The target is an OmpR/PhoB-type domain-containing protein.

Target sequence: MDGVPVERWRAGKARNLFQFLVLNRGHVVPRERLYEVLWPDSDTDRSTSLKVAAHALRQILGSCPGGTGVEIVYQDVGYLLRCAEICIDTEEFEAAVDAAREAERTGDTGAALAAHHRAISLYQGDFLNGETADWVDEQRQWTRAMVLRSLHHLRADAMLRDDPRAVVTWCRRILSVDPYQEEAYQNLLVVHGMLGELGQVRSWYDLCVQRLRDGLDVGPTGRTRQIRDLALTGRLRGRRASAPRPASPRRPAARGLQPLSLTA

Starting nanobody binder, numbered sequentially along the chain: QLQLVESGGGLVQAGGSLRLSCTASGRSNYMGWFRQGPGKEREFVALIDFSGDSIYYADSVKGRFTISRDNAKNTLYLQMNSLKSEDTAVYYCAAGDPFFIWSELYDYWGKGTRVTVSS

A model of the two together, with the target as the first chain:
Amino acid sequence: MDGVPVERWRAGKARNLFQFLVLNRGHVVPRERLYEVLWPDSDTDRSTSLKVAAHALRQILGSCPGGTGVEIVYQDVGYLLRCAEICIDTEEFEAAVDAAREAERTGDTGAALAAHHRAISLYQGDFLNGETADWVDEQRQWTRAMVLRSLHHLRADAMLRDDPRAVVTWCRRILSVDPYQEEAYQNLLVVHGMLGELGQVRSWYDLCVQRLRDGLDVGPTGRTRQIRDLALTGRLRGRRASAPRPASPRRPAARGLQPLSLTA
Amino acid sequence: QLQLVESGGGLVQAGGSLRLSCTASGRSNYMGWFRQGPGKEREFVALIDFSGDSIYYADSVKGRFTISRDNAKNTLYLQMNSLKSEDTAVYYCAAGDPFFIWSELYDYWGKGTRVTVSS
């Protein structure tokens, strides 16, 4: 939900101020330059507008006083962004995301996976954790989306390599970022079912039900219940991890599973 | 209920090219191609998500096959170049949610289109 027009305008200008200072980090940006960049067509008192934007940005940055600070300092004729290691990590994260997209576009699978690994290694939690301004929430959502995108690629690679333990690892990482992503639960049910780990199938299904109910007031989809049933009845055991092997004596081998329906 | 209709199969000589199409009656987050050769189980070929940002290929077809989709037409494509006799199969279009490479976990299937690669 968008805030009131005045609050959204101030948050938008604070974001623009931050972005421009980041481009010029380490250098004092004169007020007159900021007036031209941020309010090029305004007849209003740009000095007051800049002070309001700078105040809003400082309030946002001040909510993250821990180990690495990003602060705005007024010096002489303008503003200077002082950026600690966390600001550098943010830039490295964005570079890793960009590198991954470029490698995917050119079909360089190895470079893409390396960039995805780097992106998730640089993720240190939500951007400006605890801050509630709309601008910060937008950046936080973007960062989470990019981390999840990288994790999805790593999970897909693990599936293509038939590495079920890696699939479990990446699904758990996905759920640590987004505990409501039902696809990750479904993949866990499949992989644990393939491995014959029925206790894990039950545990992950129960957790999925609990989290969806408690957080979103919904139940799992029919697809998730179908996957649970396939896993618990042993129908997934040995798939894709097997060389040709004799089927379990419980049922005749060689019957393929029918495609699952979305609804009953 | 999603309907999938493949087309474009046929007879082609080794080294040749062929383009398969699959028209869907609606949207699916993941669409892909599977194939079943004579006497073999159905196997994964390629997969693409709705945005086209995530594309996956089986190792046996990387560099030779290209998957794409046209969301305005709800159509999935498979461009097959440098065809080999082992590419001979019935090719199936599939749609599902979530991502899987195991054919038995897909919800929707086309009837298939036959590709025969002669040597």
């Amino acid at each position: 939900m968008d805030g009131v027009p005045v609050e959204r305008w101030r948050a938008g200008k604070a974001r623009n101020l931050f972005q421009f200072l980041v481009l010029n980090r380490g250098h004092v940006v004169p007020r007159e330059r900021l007036y031209e960049v941020l309010w090029p067509d305004s007849d209003t008192d740009r000095s007051t507008s800049l002070k309001v934007a700078a105040h809003a940005l400082r309030q946002i940055l001040g909510s993250c006083p821990g180990g690495t600070g990003v602060e705005i300092v007024y010096q002489d004729v303008g503003y200077l962004l002082r950026c600690a290691e966390i600001c550098i990590d943010t830039e490295e994260f964005e570079a890793a995301v960009d590198a991954a997209r470029e490698a995917e576009r050119t079909g360089d699978t190895g470079a893409a996976l390396a960039a995805h690994h780097r992106a998730i290694s640089l993720y240190q939690g939500d951007f400006l954790n605890g801050e509630t301004a709309d601008w910060v929430d937008e950046q936080r959502q973007w960062t989470r989306a990019m981390v999840l995108r990288s994790l999805h690629h790593l999970r897909a690679d693990a599936m293509l390599r038939d590495d079920p333990r890696a699939v479990v690892t990446w699904c758990r990482r996905i759920l640590s970022v987004d505990p409501y992503q039902e696809e990750a639960y479904q993949n866990l049910l499949v992989v644990h079912g393939m491995l014959g780990e029925l206790g894990q199938v039950r545990s992950w299904y129960d957790l999925c039900v609990q989290r969806l109910r408690d957080g979103l007031d919904v139940g799992p989809t029919g697809r998730t219940r179908q996957i649970r049933d396939l896993a618990l009845t042993g129908r997934l055991r040995g798939r894709r991890a097997s060389a040709p092997r004799p089927a379990s004596p419980r049922r005749p081998a060689a019957r393929g599973l029918q495609p699952l329906s979305l609804t009953a | 209920q999603l309907q999938l209709v493949e087309s474009g199969g046929g007879l082609v000589q080794a080294g040749g090219s062929l383009r398969l199409s699959c028209t869907a009656s609606g949207r699916s987050n993941y669409m892909g191609w599977f194939r079943q050769g004579p006497g073999k189980e159905r196997e994964f070929v390629a997969l693409i998500d709705f945005s086209g940002d995530s594309i996956y290929y089986a190792d046996s077809v990387k560099g030779r096959f290209t998957i794409s989709r046209d969301n305005a037409k709800n159509t999935l494509y498979l461009q097959m170049n440098s065809l080999k006799s082992e590419d001979t199969a019935v090719y199936y279009c599939a749609a599902g949610d979530p991502f899987f490479i195991w054919s038995e976990l897909y919800d929707y299937w086309g009837k298939g289109t036959r590709v025969t690669v002669s040597s």

All structures and changes in binding described here are predictions, not measurements.

## Variant 1

The binder's Ile55 has no steady target contact, Pro98 rests against target Glu183 and Gln186, and Glu104 forms a salt bridge with target Arg239. Is I55T+P98G+E104F positive, negative or null for predicted affinity?

Positive, most likely, and this becomes the best design so far. In a shifted pose, Phe104 meets target Leu236 and Leu257, while Thr55 grazes target His153 and Gly98 grazes target Gln186. Binder Trp102 also reaches target Ala241. The new nonpolar contacts may help, but no single edit can take the credit.

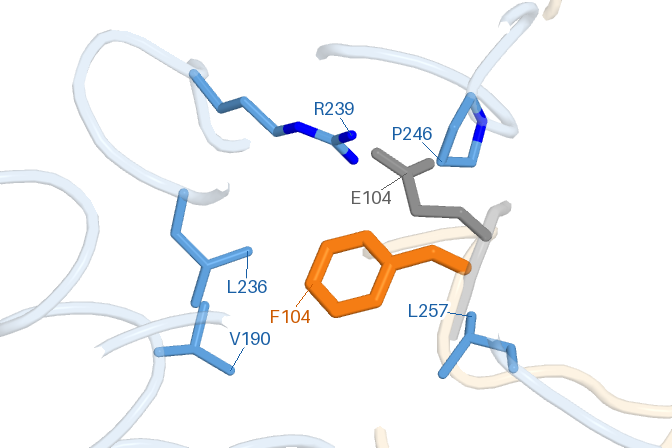
E104F, with the old side chain gray, the new one orange, and target residues including Leu236, Arg239 and Leu257 blue. Only one of the repeated predictions is pictured each time, with dashes for its possible hydrogen bonds; the text goes by what most predictions agree on, which may be fewer bonds.

## Variant 2

Binder Thr55 brushes target His153, Ser103 hydrogen-bonds to the backbone of target Arg245, and Leu105 lies against target Ile227. Would T55S+S103L+L105Y bind more weakly or more strongly than the best design so far?

Far more weakly, the prediction says. Ser55 loses contact, Leu103 meets target Pro244, and Tyr105 stays on target Ile227 while making a backbone hydrogen bond with target Arg223. Losing the hydroxyl at 103 or fitting a larger ring at 105 could be responsible.

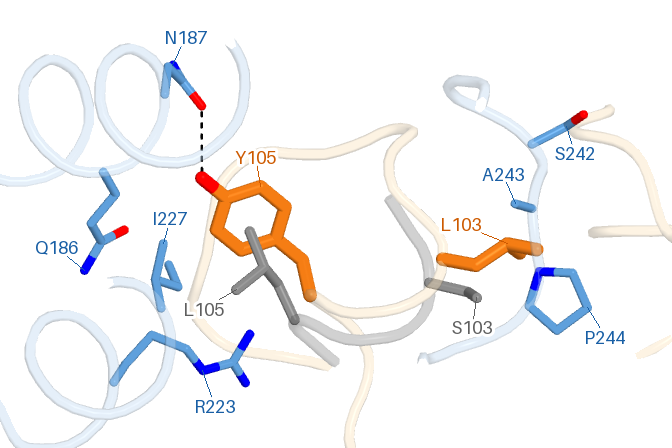
L105Y and S103L, with target residues including Arg223, Ile227 and Pro244.

## Variant 3

Consider L105D alone, which replaces the binder leucine beside target Ile227. Does it raise, lower or preserve binding?

It lowers predicted binding sharply. The variant cannot be placed on the target with confidence. Aspartate is short and charged, so it is probably a poor substitute for leucine against a nonpolar side chain.

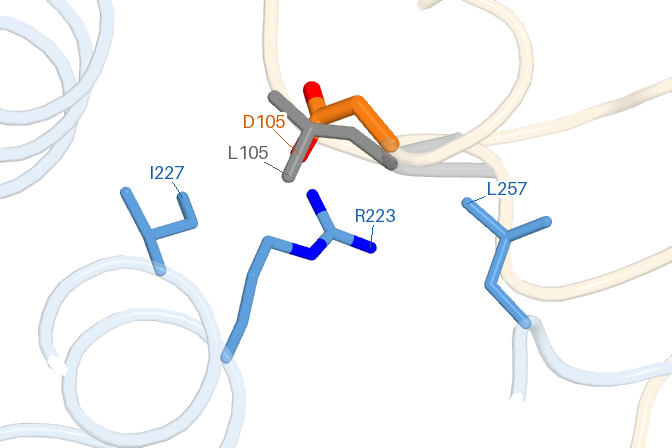
L105D, with target Arg223, Ile227 and Leu257.

## Variant 4

Binder Tyr30 leans on target Glu183 and hydrogen-bonds to it. How does Y30H alter recognition of the target?

Predicted recognition worsens greatly. His30 makes no lasting contact, the pose moves, and binder Asp53 loses its backbone hydrogen bond with target Arg149. Histidine can also donate a hydrogen bond, but it probably lacks the reach that brings tyrosine's hydroxyl to the glutamate.

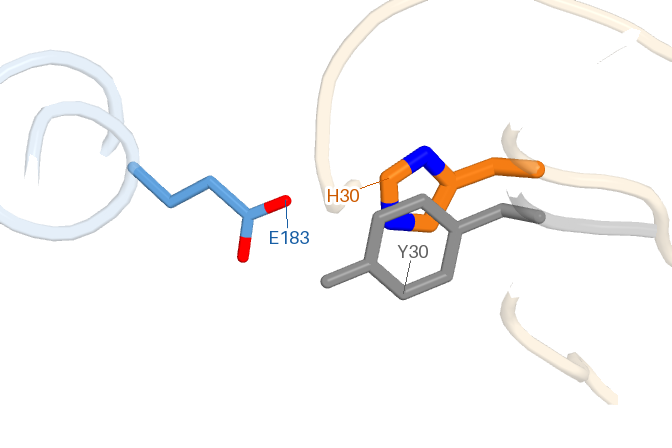
Y30H, with target Glu183.

## Variant 5

Binder Arg27 has no stable partner, Tyr56 covers target His153 and Ala156, and Ile101 nestles among target Met159, Leu160 and Ala241. After R27T+Y56H+I101Y, does the binder hold on more or less avidly?

Much less avidly, by prediction, and no reliable pose emerges. Tyrosine may be too bulky for the space isoleucine fills, and histidine may cover the target helix less well, but these effects cannot be separated.

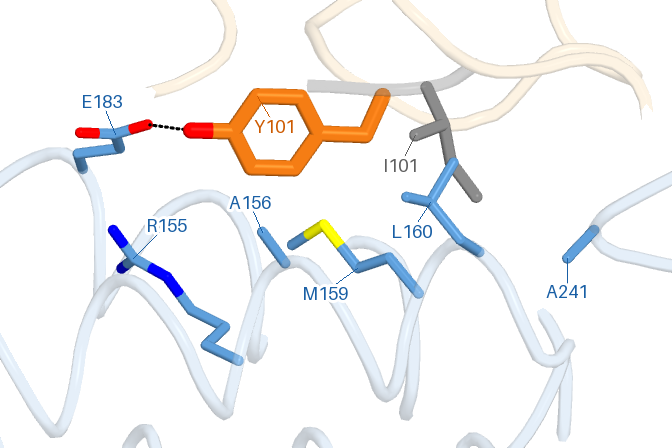
I101Y, with target residues including Met159, Leu160 and Ala241.

## Variant 6

Binder Ser54 and Gly98 lightly touch target Arg149 and Gln186, respectively. Binder Phe99 and Ile101 share target Met159, with Ile101 extending to target Leu160 and Ala241. What is the binding outcome of S54T+G98S+F99A+I101L?

Predicted binding is impaired. Thr54 skims target His153, Ser98 hydrogen-bonds to target Gln186, and Leu101 keeps target Met159 and Leu160. Ala99 makes a backbone hydrogen bond with target Glu183 but leaves Met159. Removing the aromatic ring plausibly costs more than the new hydrogen bonds repay.

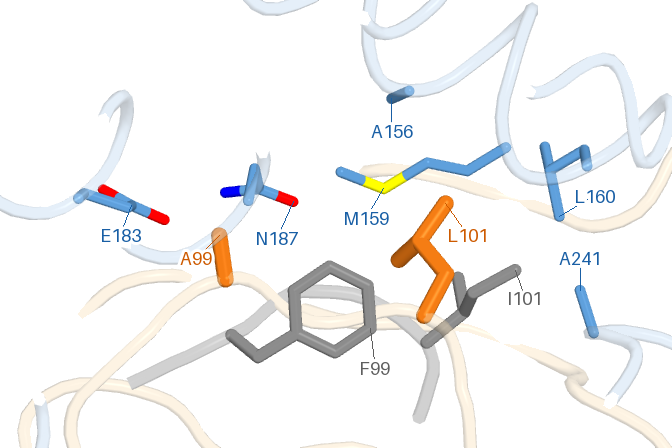
I101L and F99A, with target residues including Ala156, Met159, Leu160 and Glu183.

## Variant 7

Binder Trp102 sits among target Met159, Val190, Val191, Met194 and Ala241. Would you rate W102F positive, negative or null for affinity?

Strongly negative, as computed, with no trustworthy placement of the binder. Aromatic character alone appears insufficient: this broad hydrophobic patch probably needs tryptophan's larger double ring to span it.

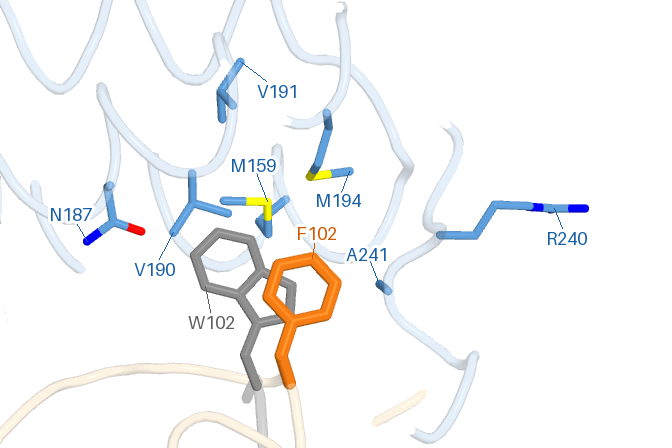
W102F, with target residues including Met159, Val190 and Met194.

## Variant 8

Binder Gly26 and Arg27 lack steady contacts, Ser54 grazes target Arg149, and Tyr56 rests on target His153 and Ala156. Would G26Q+R27Q+S54P+Y56G bind more weakly or more strongly than the best design so far?

More weakly, according to the prediction. Neither glutamine engages the target, Pro54 only brushes target His153, and Gly56 just reaches target Leu160. Losing the tyrosine's cover of the helix is a likely cause, although proline and glycine could also change the binder's local shape.

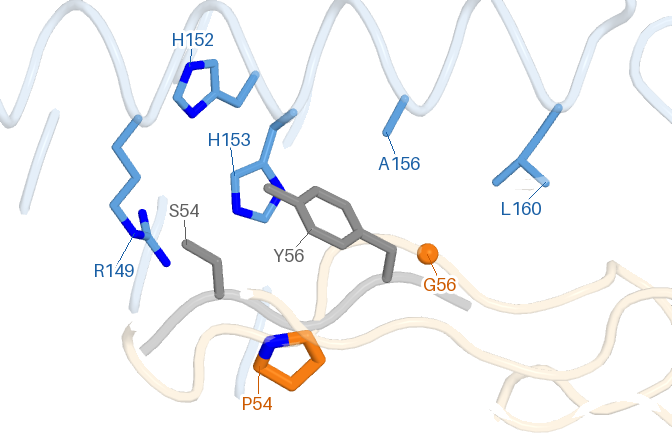
Y56G and S54P, with target residues including Arg149, His153, Ala156 and Leu160.

## Variant 9

Binder Ile101 contacts target Met159, Leu160 and Ala241, Ser103 hydrogen-bonds to target Arg245, and Asp107 forms a salt bridge with target Arg223. Does I101V+S103G+D107E raise, lower or preserve binding?

It roughly preserves predicted binding, and the edits are not carried forward. Val101 retains target Met159 and Leu160, Gly103 skims target Pro244, and Glu107 touches target Arg223 without the salt bridge. Valine seems to supply the essential nonpolar contact, and the lost polar links may matter little. That makes the missing hydroxyl a less likely explanation for variant 2.

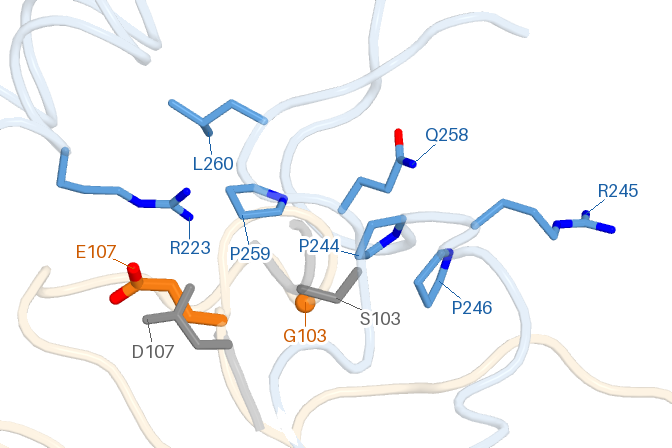
D107E and S103G, with target residues including Arg223, Pro244 and Arg245.

## Variant 10

Binder Gly26, Arg27 and Gly52 make no consistent target contact, while Asp107 pairs with target Arg223. How does G26E+R27S+G52D+D107T alter recognition?

Predicted recognition improves, making this the best design so far. Asp52 forms a salt bridge with target Arg149, Thr107 only grazes target Arg223, and Glu26 and Ser27 remain unengaged. As the pose adjusts, binder Phe99 gains a backbone hydrogen bond with target Glu183, and binder Asp53 loses its own with Arg149. The new charge pair is the most plausible benefit, though it is not tested alone.

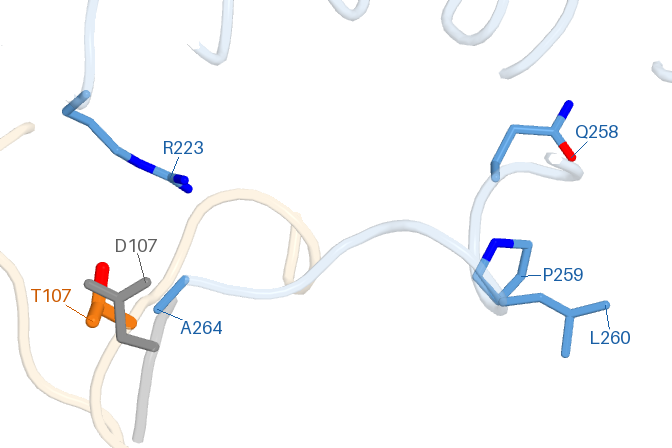
D107T, with target residues including Arg223, Gln258 and Pro259.

## Variant 11

Binder Thr107 now makes only glancing contact with target Arg223. After T107D, does the binder bind more or less avidly?

Apparently neither: predicted binding is about the same, so Thr107 stays. Asp107 restores the salt bridge with Arg223 to no clear advantage, perhaps because the attraction only offsets the cost of drawing both charges away from water. The gain in variant 10 therefore probably comes from its other edits.

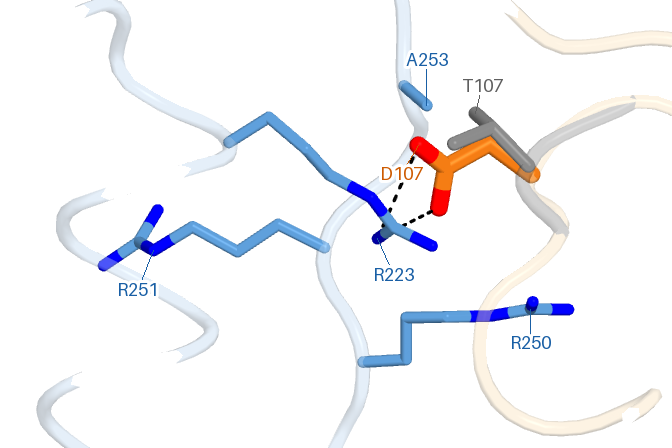
T107D, with the old binder laid onto the new pose beside target Arg223, Arg250, Arg251 and Ala253.

## Variant 12

Binder Tyr56 lies over target His153 and Ala156, Asp97 and Gly98 skim target Glu183, and Thr107 brushes target Arg223. How would you characterise binding after Y56R+D97E+G98E+T107N?

Severely impaired, in the prediction. Arg56 meets target Ala156 and Leu160, Glu97 loses contact, and Asn107 grazes target Arg223 and Gln226. Glu98 presses against target Glu183, which loses its hydrogen bond to binder Tyr30. Repulsion between the glutamates is a reasonable suspect, although the other edits may contribute.

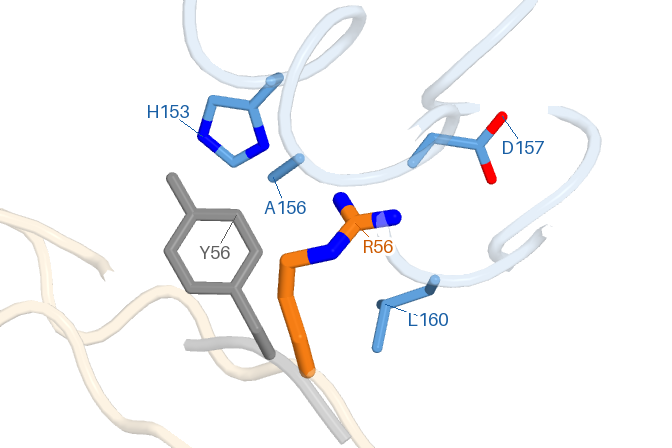
Y56R, with target His153, Ala156, Asp157 and Leu160.

## Variant 13

Binder Phe104 now lies against target Met194, Leu236 and Arg239. Is F104E positive, negative or null for predicted affinity?

Null, most likely, and Phe104 is kept. Glu104 forms a salt bridge with Arg239, while binder Phe99 loses its backbone hydrogen bond with target Glu183. This spot seems to accept either nonpolar contact or charge pairing, which cautions against crediting E104F alone for variant 1.

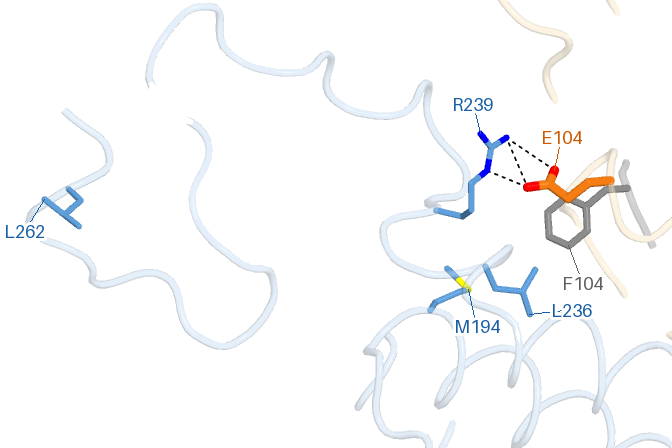
F104E, with target Met194, Leu236, Arg239 and Leu262.

## Variant 14

Binder Phe100 rests against target Gln186. Would F100N bind more weakly or more strongly than the best design so far?

Far weaker binding is expected. The binder adopts a different pose, in which Asn100 scarcely reaches target Asn187. The large ring probably helps seat the binding loop against the target's helices, a job that a small polar amide does poorly.

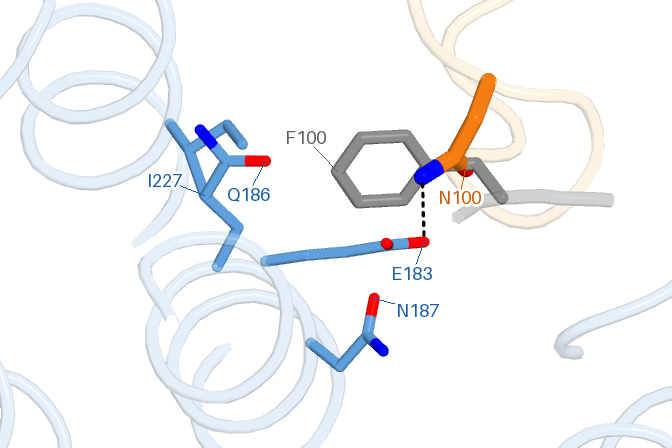
F100N, with target Glu183, Gln186, Asn187 and Ile227.

## Variant 15

Consider G98A, at a binder glycine that only brushes target Glu183. Does it raise, lower or preserve binding?

It raises predicted binding and gives the new best design so far. Ala98 settles against Glu183. In the shifted pose, binder Phe99 gains a backbone hydrogen bond with target Asn187, and binder Phe100 reaches target Val190. The added methyl may fill a small gap and restrain the loop, helping to position its neighbours.

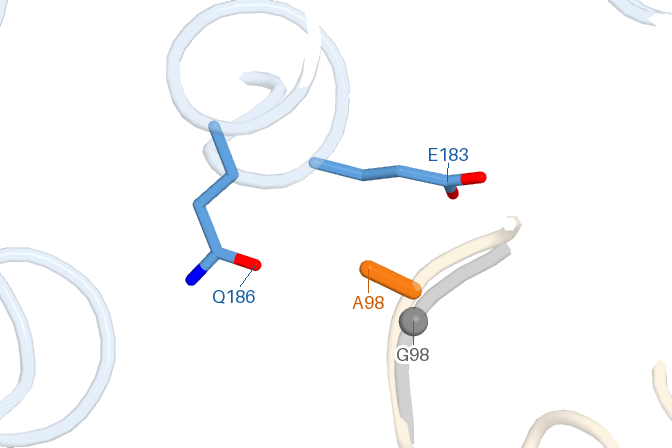
G98A, with target Glu183 and Gln186.

## Variant 16

Binder Tyr30 and Ala98 both contact target Glu183, and Ser54 hydrogen-bonds to target Arg149 and His153. Binder Leu105 touches target Val190 and makes a backbone hydrogen bond with target Arg223. How does Y30N+S54T+A98K+L105F alter recognition?

Predicted recognition worsens drastically, leaving no dependable pose. Shortening residue 30 and enlarging residue 105 echo earlier losses, and lysine may crowd the space alanine occupies. Any of the edits could contribute.

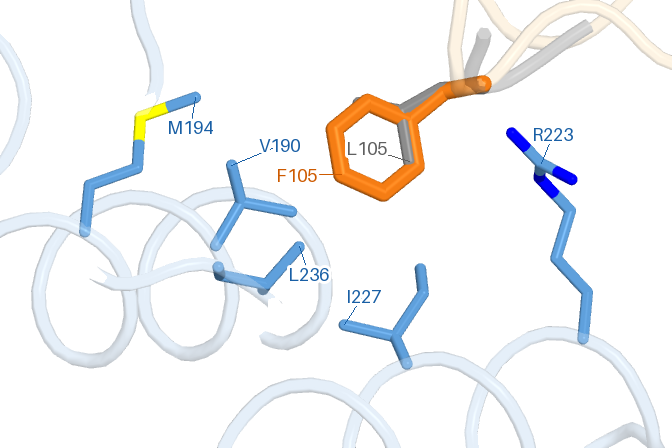
L105F, with target residues including Val190, Arg223 and Ile227.

## Variant 17

Binder Asp97 makes only a faint contact with target Glu183. After D97K, does the binder bind more or less avidly?

Much less avidly, as modelled. Lys97 finds no steady partner, binder Phe99 loses its contact with target Arg155 and its bond to target Asn187, and binder Phe100 leaves target Gln186. Asp97's own contact does not explain so large a loss. It may instead support the shape of the loop.

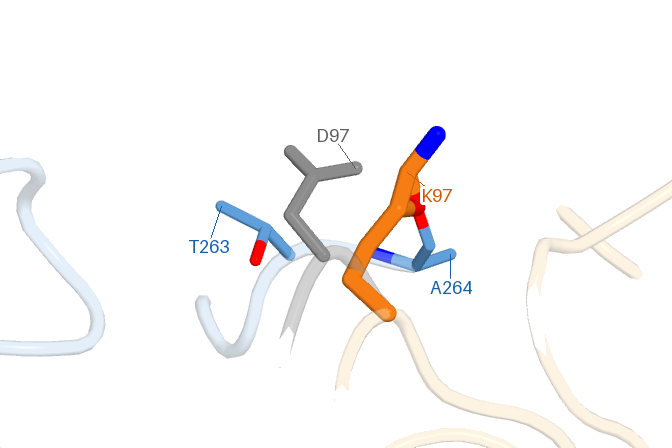
D97K, with target Thr263 and Ala264.

## The overall best design

Variant 15 is the overall best, with a confidently modelled interface and far better predicted binding than the start. It accumulates the edits of variants 1, 10 and 15, which amount to G26E+R27S+G52D+I55T+P98A+E104F+D107T.

Final sequence: QLQLVESGGGLVQAGGSLRLSCTASESSNYMGWFRQGPGKEREFVALIDFSDDSTYYADSVKGRFTISRDNAKNTLYLQMNSLKSEDTAVYYCAAGDAFFIWSFLYTYWGKGTRVTVSS

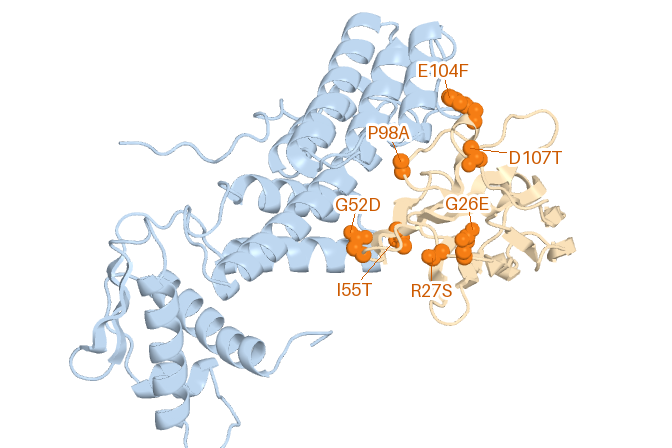
The whole final complex, with the target pale blue, the binder pale orange, and side chains that differ from the start as orange spheres.

## What this target wants

The predictions favor a hydrophobic binder loop laid across the target's helices, around Met159, Leu160, Val190, Met194 and Ile227. Single edits make the clearest case for the binder's large rings at Phe100 and Trp102 and for nonpolar Leu105. Combined edits suggest keeping aromatic Phe99 and a compact, branched side chain at 101, either isoleucine or valine.

Around that core, the predictions favor binder Tyr30 reaching target Glu183, with a small alanine at 98 and aspartate retained at 97. Less direct evidence supports binder Asp52 opposite target Arg149, Ser54 hydrogen-bonding beside it, and Tyr56 over target His153 and Ala156. Binder position 104 accepts phenylalanine or glutamate, and 107 accepts threonine or aspartate, with no clear reward for a salt bridge at either.

The changes to avoid, on these predictions, are shrinking the binder's rings at 30, 100 or 102, placing an acid at 105, and reversing the charge at 97. Long charged residues at 98 and aromatic rings at 101 or 105 also look risky, though they appear only alongside other edits.